How does a small helical protein cover exposed leucines and a tryptophan while also satisfying the charged side chains and backbone groups around them? That is the problem posed by this site on a YgiT-type zinc finger domain-containing protein from Alicyclobacillus.

The target sequence, which may be one domain of the protein: MRHPNTYDIAFKHRLGKEVWNVLELKARLWTHGNTEELLRRAIASYQEPIELEHSACCSRCGQPATERLDTFETNNGVTIDGVPTLVCKHCGNRSWDLLLVGKLEEMVLERPTGTKTTLDEMLTL

The starting minibinder, 64 residues long: SSDQLKDQIKNKFKRGSLSRLEYRFAQRSLSMMIRNPKSDEERREAEELLEQIMARMAELARQQ

The two are predicted to dock like this:
């Protein structure tokens, strides 16, 4: 029998009882009751194609713009390839989901200047 | 590039289209540019934009 801890209690509350019960059941079947290990395995295996927006508006000039995967450079000099980037063919402006790139910058804060990585690598456990 | 990101923040700020979470990102991102600027112009522009953002955030907080 496993003693509940603060993390388990809080996480159960956020997921709701139905989802938590299925999580525990899957953990019993595959990770010897270790729900954290099950979650790590689930996150590691989860992948879907990155959907690119084709009908957005340019943040600079307002004309139609399309997303493509491109290189993003962080303030601390880390280069990240494969980042969704909205590119306006009218004015050449590039823009991003600010919350996405903010998370990317947070994740690489401690990496040395000149480090090169990819979004795919950052998504991999 | 950092210049393009700063310009994006500036444009969204001027249009009033920054969300609450985006204000927090903008504050953090501009602070980083000020601490590690690529040029004196970048630092000055980031400082000016950050001051404007902080003033707007303070005004919005008073309206609650």
């Amino acid at each position: 029998m496993r003693h509940p801890n603060t993390y388990d209690i809080a996480f159960k509350h956020r997921l709701g009882k139905e989802v938590w019960n299925v999580l525990e059941l899957k953990a019993r079947l595959w990770t010897h009751g270790n729900t954290e290990e099950l979650l790590r395995r689930a996150i590691a295996s989860y992948q879907e194609p990155i959907e690119l927006e084709h009908s957005a508006c340019c943040s600079r000039c307002g004309q139609p713009a399309t997303e493509r995967l491109d290189t993003f450079e962080t303030n601390n000099g880390v280069t990240i390839d494969g980042v969704p980037t909205l590119v306006c063919k009218h004015c050449g402006n590039r823009s991003w989901d600010l919350l996405l790139v903010g998370k990317l910058e947070e994740m690489v804060l401690e990496r040395p200047t000149g480090t090169k990585t990819t979004l795919d690598e950052m998504l991999t456990l | 590039s950092s210049d393009q990101l700063k310009d994006q923040i500036k444009n969204k700020f001027k249009r009033g289209s920054l969300s609450r979470l985006e204000y927090r990102f903008a504050q953090r991102s501009l602070s980083m540019m000020i601490r590690n600027p690529k040029s004196d112009e970048e630092r000055r522009e980031a400082e000016e934009l950050l001051e404007q953002i902080m003033a707007r955030m303070a005004e919005l907080a008073r309206q609650q």

At the start, the binder's first helix lies against target R94, S95 and W96, while its second covers target L98, L99 and G102 and reaches target N75. All structures and effects on binding described here are computed, not measured. Each design adds binder mutations to the baseline, the best design so far, and is compared with it.

What does I9T+F25D do to the starting binder?

Result: The pair is predicted to be very harmful. Binder F25, in the second helix, rests on target L98, V101 and G102, while binder I9 grazes the same leucine. The mutant cannot be placed reliably, plausibly because a carboxylate is costly to bury on this nonpolar patch.

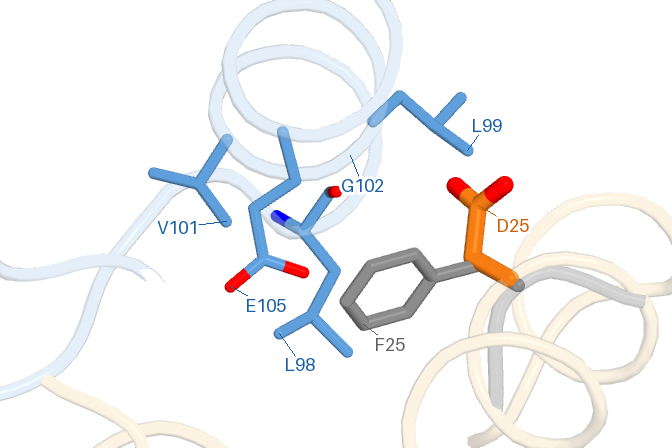
F25D is overlaid on the earlier pose near target L98, L99, V101 and G102, with the old side chain gray, the new one orange and target residues blue. Dashes in these pictures mark polar contacts in a single prediction; the description keeps to bonds found in a majority of the models.

How does K12V+K38M fare?

Result: It is predicted to be strongly harmful. Binder K12, in the first helix, only brushes target L98, and binder K38, in a loop, only brushes target E73. Such light contacts do not explain why the mutant has no dependable pose.

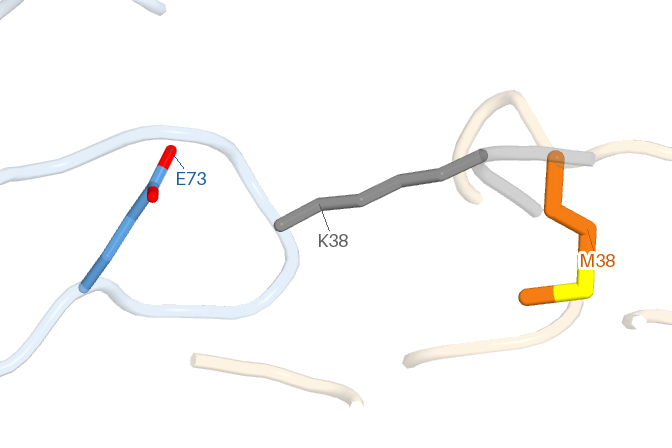
K38M is overlaid on the earlier pose near target E73.

What happens with N11H+F25D?

Result: The prediction is again very harmful, with no trustworthy pose. Binder N11 hardly reaches target S59 and R60, whereas binder F25 sits squarely on the nonpolar patch. Two poor designs now share F25D, making the aspartate the likely cause, though it is never tested alone.

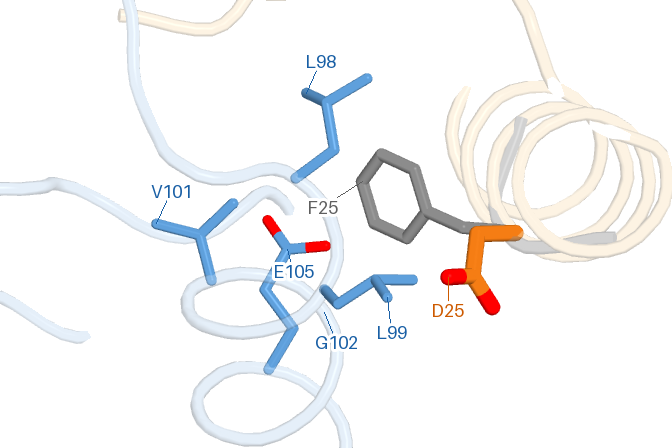
F25D is overlaid on the earlier pose beside target L98, L99, V101 and G102.

Does L21V+S29H make a difference?

Result: These second-helix mutations are predicted to be harmless but bring no gain, so the baseline stays. Binder V21 still meets target L99, and binder H29 skims target E105 as the serine does. A smaller nonpolar side chain seems sufficient at position 21.

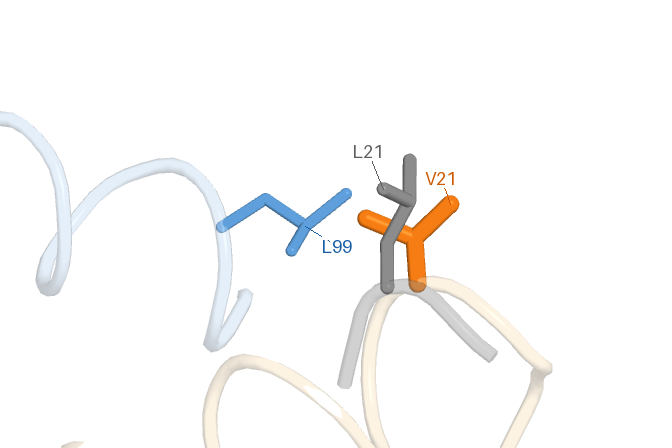
L21V is shown with target L99.

What about L18F+E22Y?

Result: This combination is predicted to be severely harmful. In the baseline, binder loop residue L18 grazes target L98, and binder E22 lies against target L98 and L99. Two aromatic rings may crowd these leucines, but the mutant gives no reliable pose in which to check.

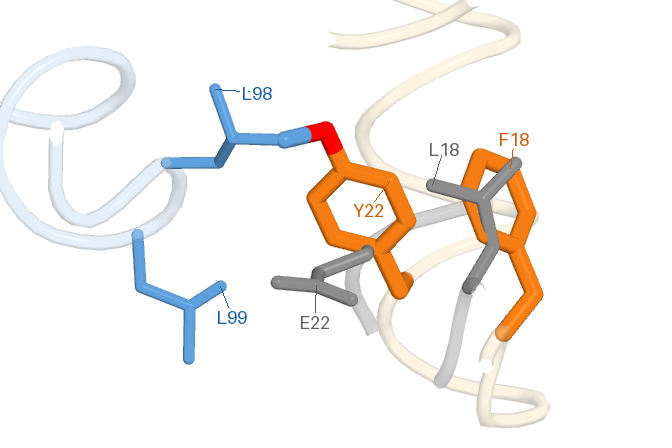
E22Y and L18F are shown with target L98 and L99.

How does the binder respond to Q4E+K6L?

Result: The pair is predicted to be very helpful and becomes the baseline. Binder E4, early in the first helix, keeps the glutamine's contacts with target R94 and W96 and adds a salt bridge to that arginine. Binder position 6 has no lasting target contact before or after. The new charge pair is the likeliest explanation, although K6L may contribute, and binder N36 also gains a hydrogen bond to the backbone of target N75.

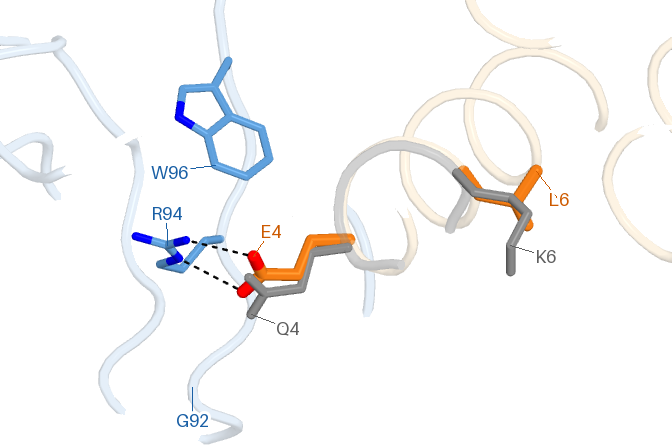
Q4E and K6L are shown with target G92, R94 and W96.

What comes of S29L+M33W?

Result: Together they are predicted to be harmful. Both larger side chains turn glancing contacts into closer ones, binder L29 with target G102 and E105, and binder W33 with target N75. However, binder F25 loses target L98 and G102, and binder E22 loses target L99. The combined bulk may lever the second helix away from the leucines.

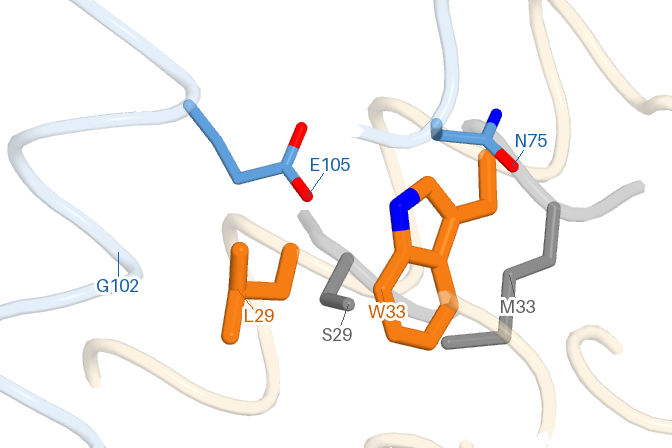
S29L and M33W are shown with target N75, G102 and E105.

Where does E4M+R28M lead?

Result: This design is predicted to be harmful. Binder M4 touches target N93, R94 and W96 but cannot form the salt bridge. Binder M28 settles on target G102, which the original arginine only skims. The added packing apparently does not repay the lost charge pair.

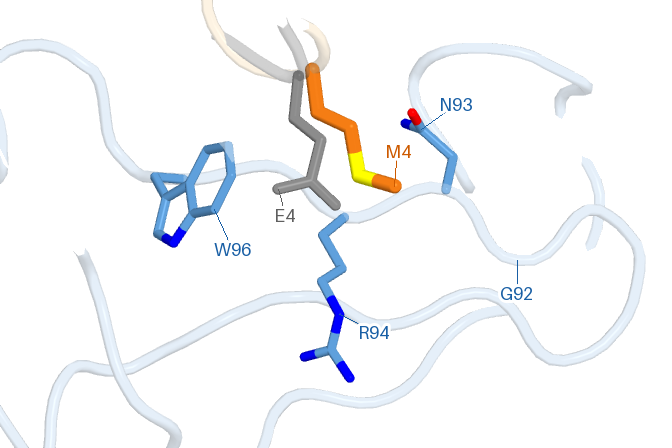
E4M is shown with target N93, R94 and W96.

What is the effect of R15T+L18V?

Result: The predicted effect is very harmful, and no convincing pose remains. The mutations replace binder R15, which hydrogen-bonds to the backbone of target S59, and shorten binder L18 beside target L98. This design alone cannot show which change matters.

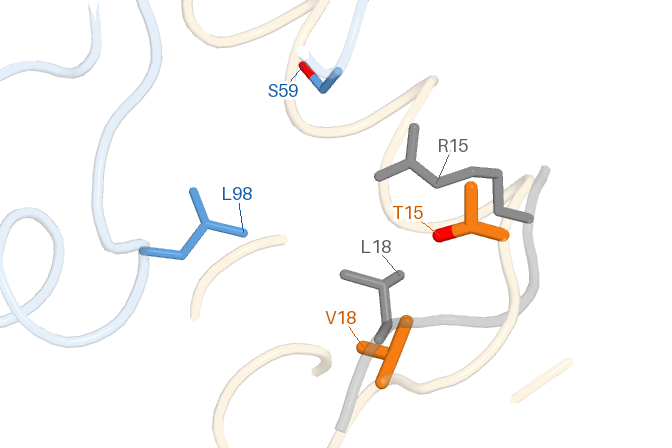
R15T and L18V are shown with target S59 and L98.

And K12M+S29L?

Result: These mutations are predicted to be helpful, and both are carried forward. Binder M12 lies against target L98, which the lysine scarcely reaches, and binder L29 again meets target G102 and E105. Binder I9 also closes on target L98, while binder Q8 and E22 release it. An uncharged, flexible methionine plausibly suits that leucine, though the credit cannot be divided.

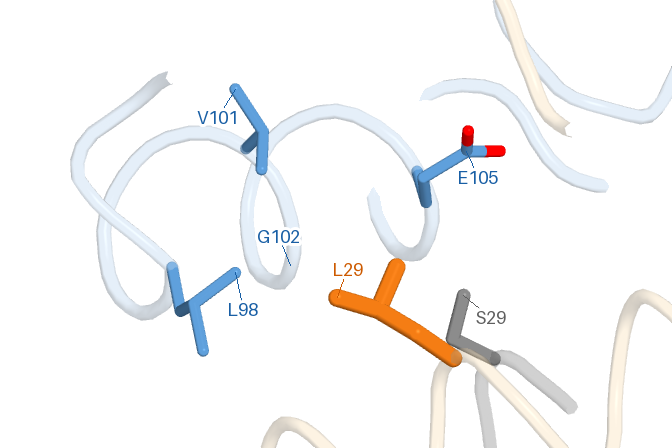
S29L is shown with target L98, V101, G102 and E105.

How does Q8F+L21Y compare with this baseline?

Result: It is predicted to be highly harmful, leaving the binder without a credible placement. Binder Q8 rests on target S95 and hydrogen-bonds to the backbone of target W96, a bond no phenylalanine side chain can make. A tyrosine at binder position 21 may also fit poorly against target L99.

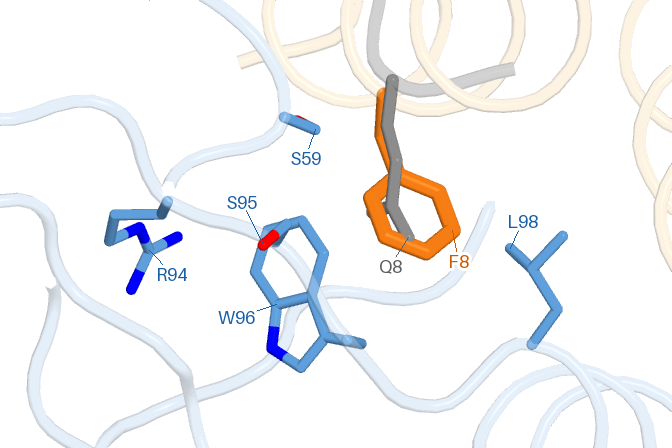
Q8F is overlaid on the earlier pose near target S95, W96 and L98.

What follows from E4Q+L21D?

Result: A strongly harmful effect is predicted. Binder Q4 keeps target W96 but loses both packing and the salt bridge with target R94. Binder D21 still meets target L99, placing a charge against a nonpolar side chain, and binder N36 loses its hydrogen bond to target N75. Either mutation could be costly.

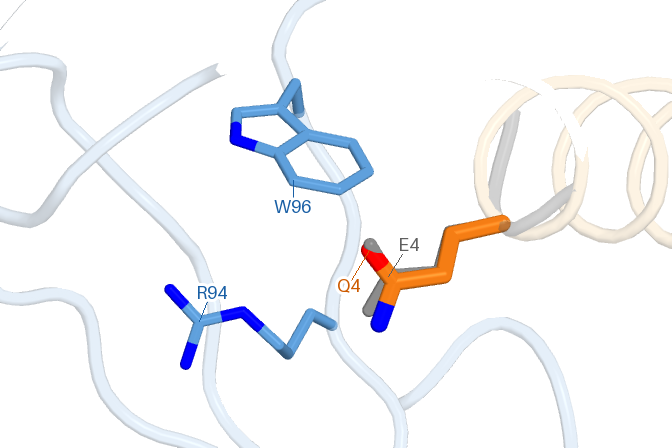
E4Q is shown with target R94 and W96.

Does L21R+R28M change anything?

Result: The pair is predicted to be harmless, about level with the baseline, and is not kept. Binder R21 still contacts target L99, perhaps because its long hydrocarbon stem holds the charge clear. Binder R28, which forms a salt bridge with target E106 in this baseline, gives way to a methionine resting on target G102. That bridge appears dispensable.

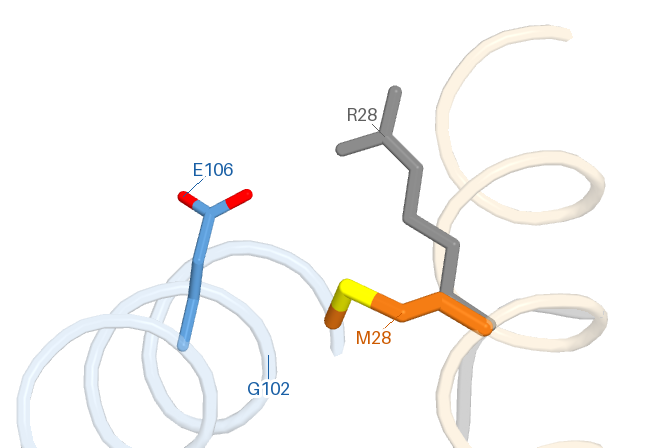
R28M is shown with target G102 and E106.

What does R15A+E51A do?

Result: This design is also predicted to be harmless, and the baseline stands. Binder R15 gives up hydrogen bonds to the backbone of target C58, S59 and R60, while binder position 51, in the third helix, makes no stable target contact either way. Those bonds seem to add little, so the harm from R15T+L18V more likely comes from L18V or from threonine itself.

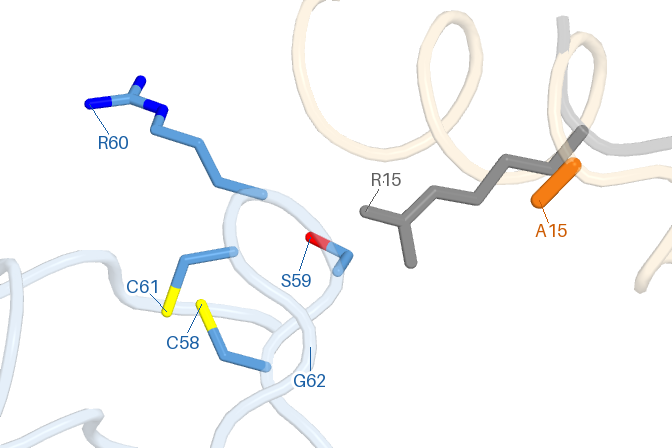
R15A is shown with target C58, S59 and R60.

How does R15A+F25T turn out?

Result: It is predicted to be helpful and becomes the baseline. Binder A15 again has no steady partner. Binder T25 keeps target L98 and L99 but leaves target G102, and binder E22 regains target L98. Since R15A brings no gain alongside E51A, F25T is the likelier contributor. Threonine is small and, unlike aspartate, uncharged, which may let the helix sit more comfortably on the leucines.

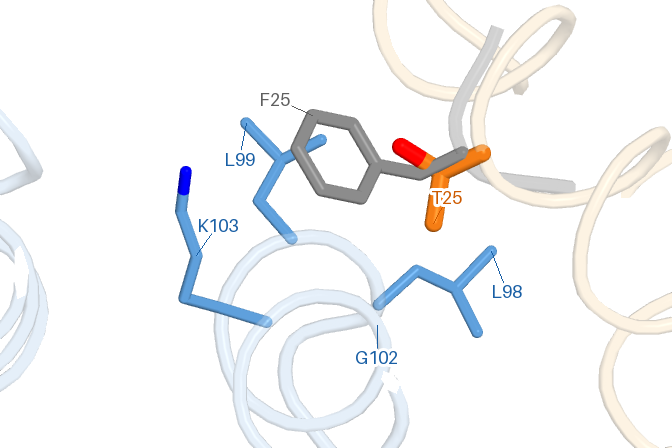
F25T is shown with target L98, L99 and G102.

What happens with M12V+T25M?

Result: The mutations are predicted to be harmful. The shorter binder V12 loses target L98 and merely grazes target S59. Binder M25 contacts target L99 and G102, but both it and binder E22 let go of target L98. Uncovering that leucine is a reasonable explanation.

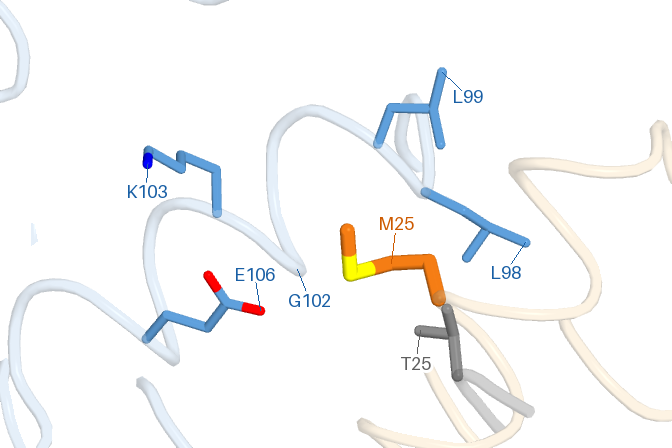
T25M is shown with target L98, L99 and G102.

How does Q8H+M32Y fare?

Result: It is predicted to be very harmful, with no reliable pose. Histidine may be unable to reproduce the hydrogen bond from binder Q8 to the backbone of target W96. Equally, tyrosine may be too rigid to replace binder M32 against target N75 and E105.

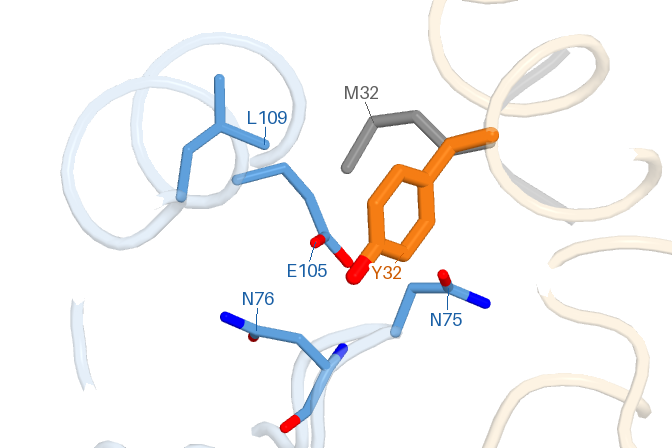
M32Y is overlaid on the earlier pose near target N75, N76, E105 and L109.

The best design overall carries Q4E+K6L+K12M+R15A+F25T+S29L. It is predicted to bind far better than the start, and its interface is modelled with confidence.

Its sequence: SSDELLDQIKNMFKAGSLSRLEYRTAQRLLSMMIRNPKSDEERREAEELLEQIMARMAELARQQ

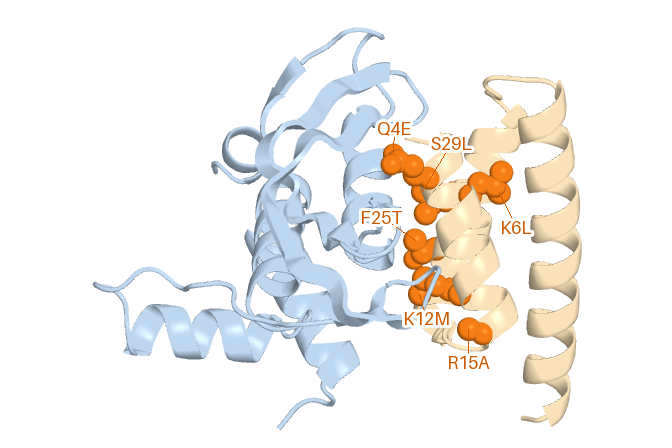
The final complex is shown with the target pale blue, the binder pale orange and the side chains that differ from the start as orange spheres.

What, then, does this target want from a binder?

On the first helix, the predictions favor glutamate at position 4 to pair with target R94, and glutamine at position 8 to hydrogen-bond to the backbone of target W96. Nonpolar side chains surround these polar anchors: binder L5 meets target F72 and W96, while binder I9 and the long, flexible M12 cover target L98.

On the second helix, they favor a small, uncharged threonine at position 25, which joins binder L21 and E22 over the target's L98 and L99. Position 21 also appears to accept valine or arginine. Binder L29 and M32 lie against target E105, and binder N36, in the following loop, hydrogen-bonds to target N75.

The predictions disfavor aspartate at binder positions 21 or 25, valine at 12, losing the charge at 4 and replacing Q8. Every design that introduces phenylalanine, tyrosine or tryptophan also fares worse. Because the mutations come in pairs, these preferences for single positions remain inferences.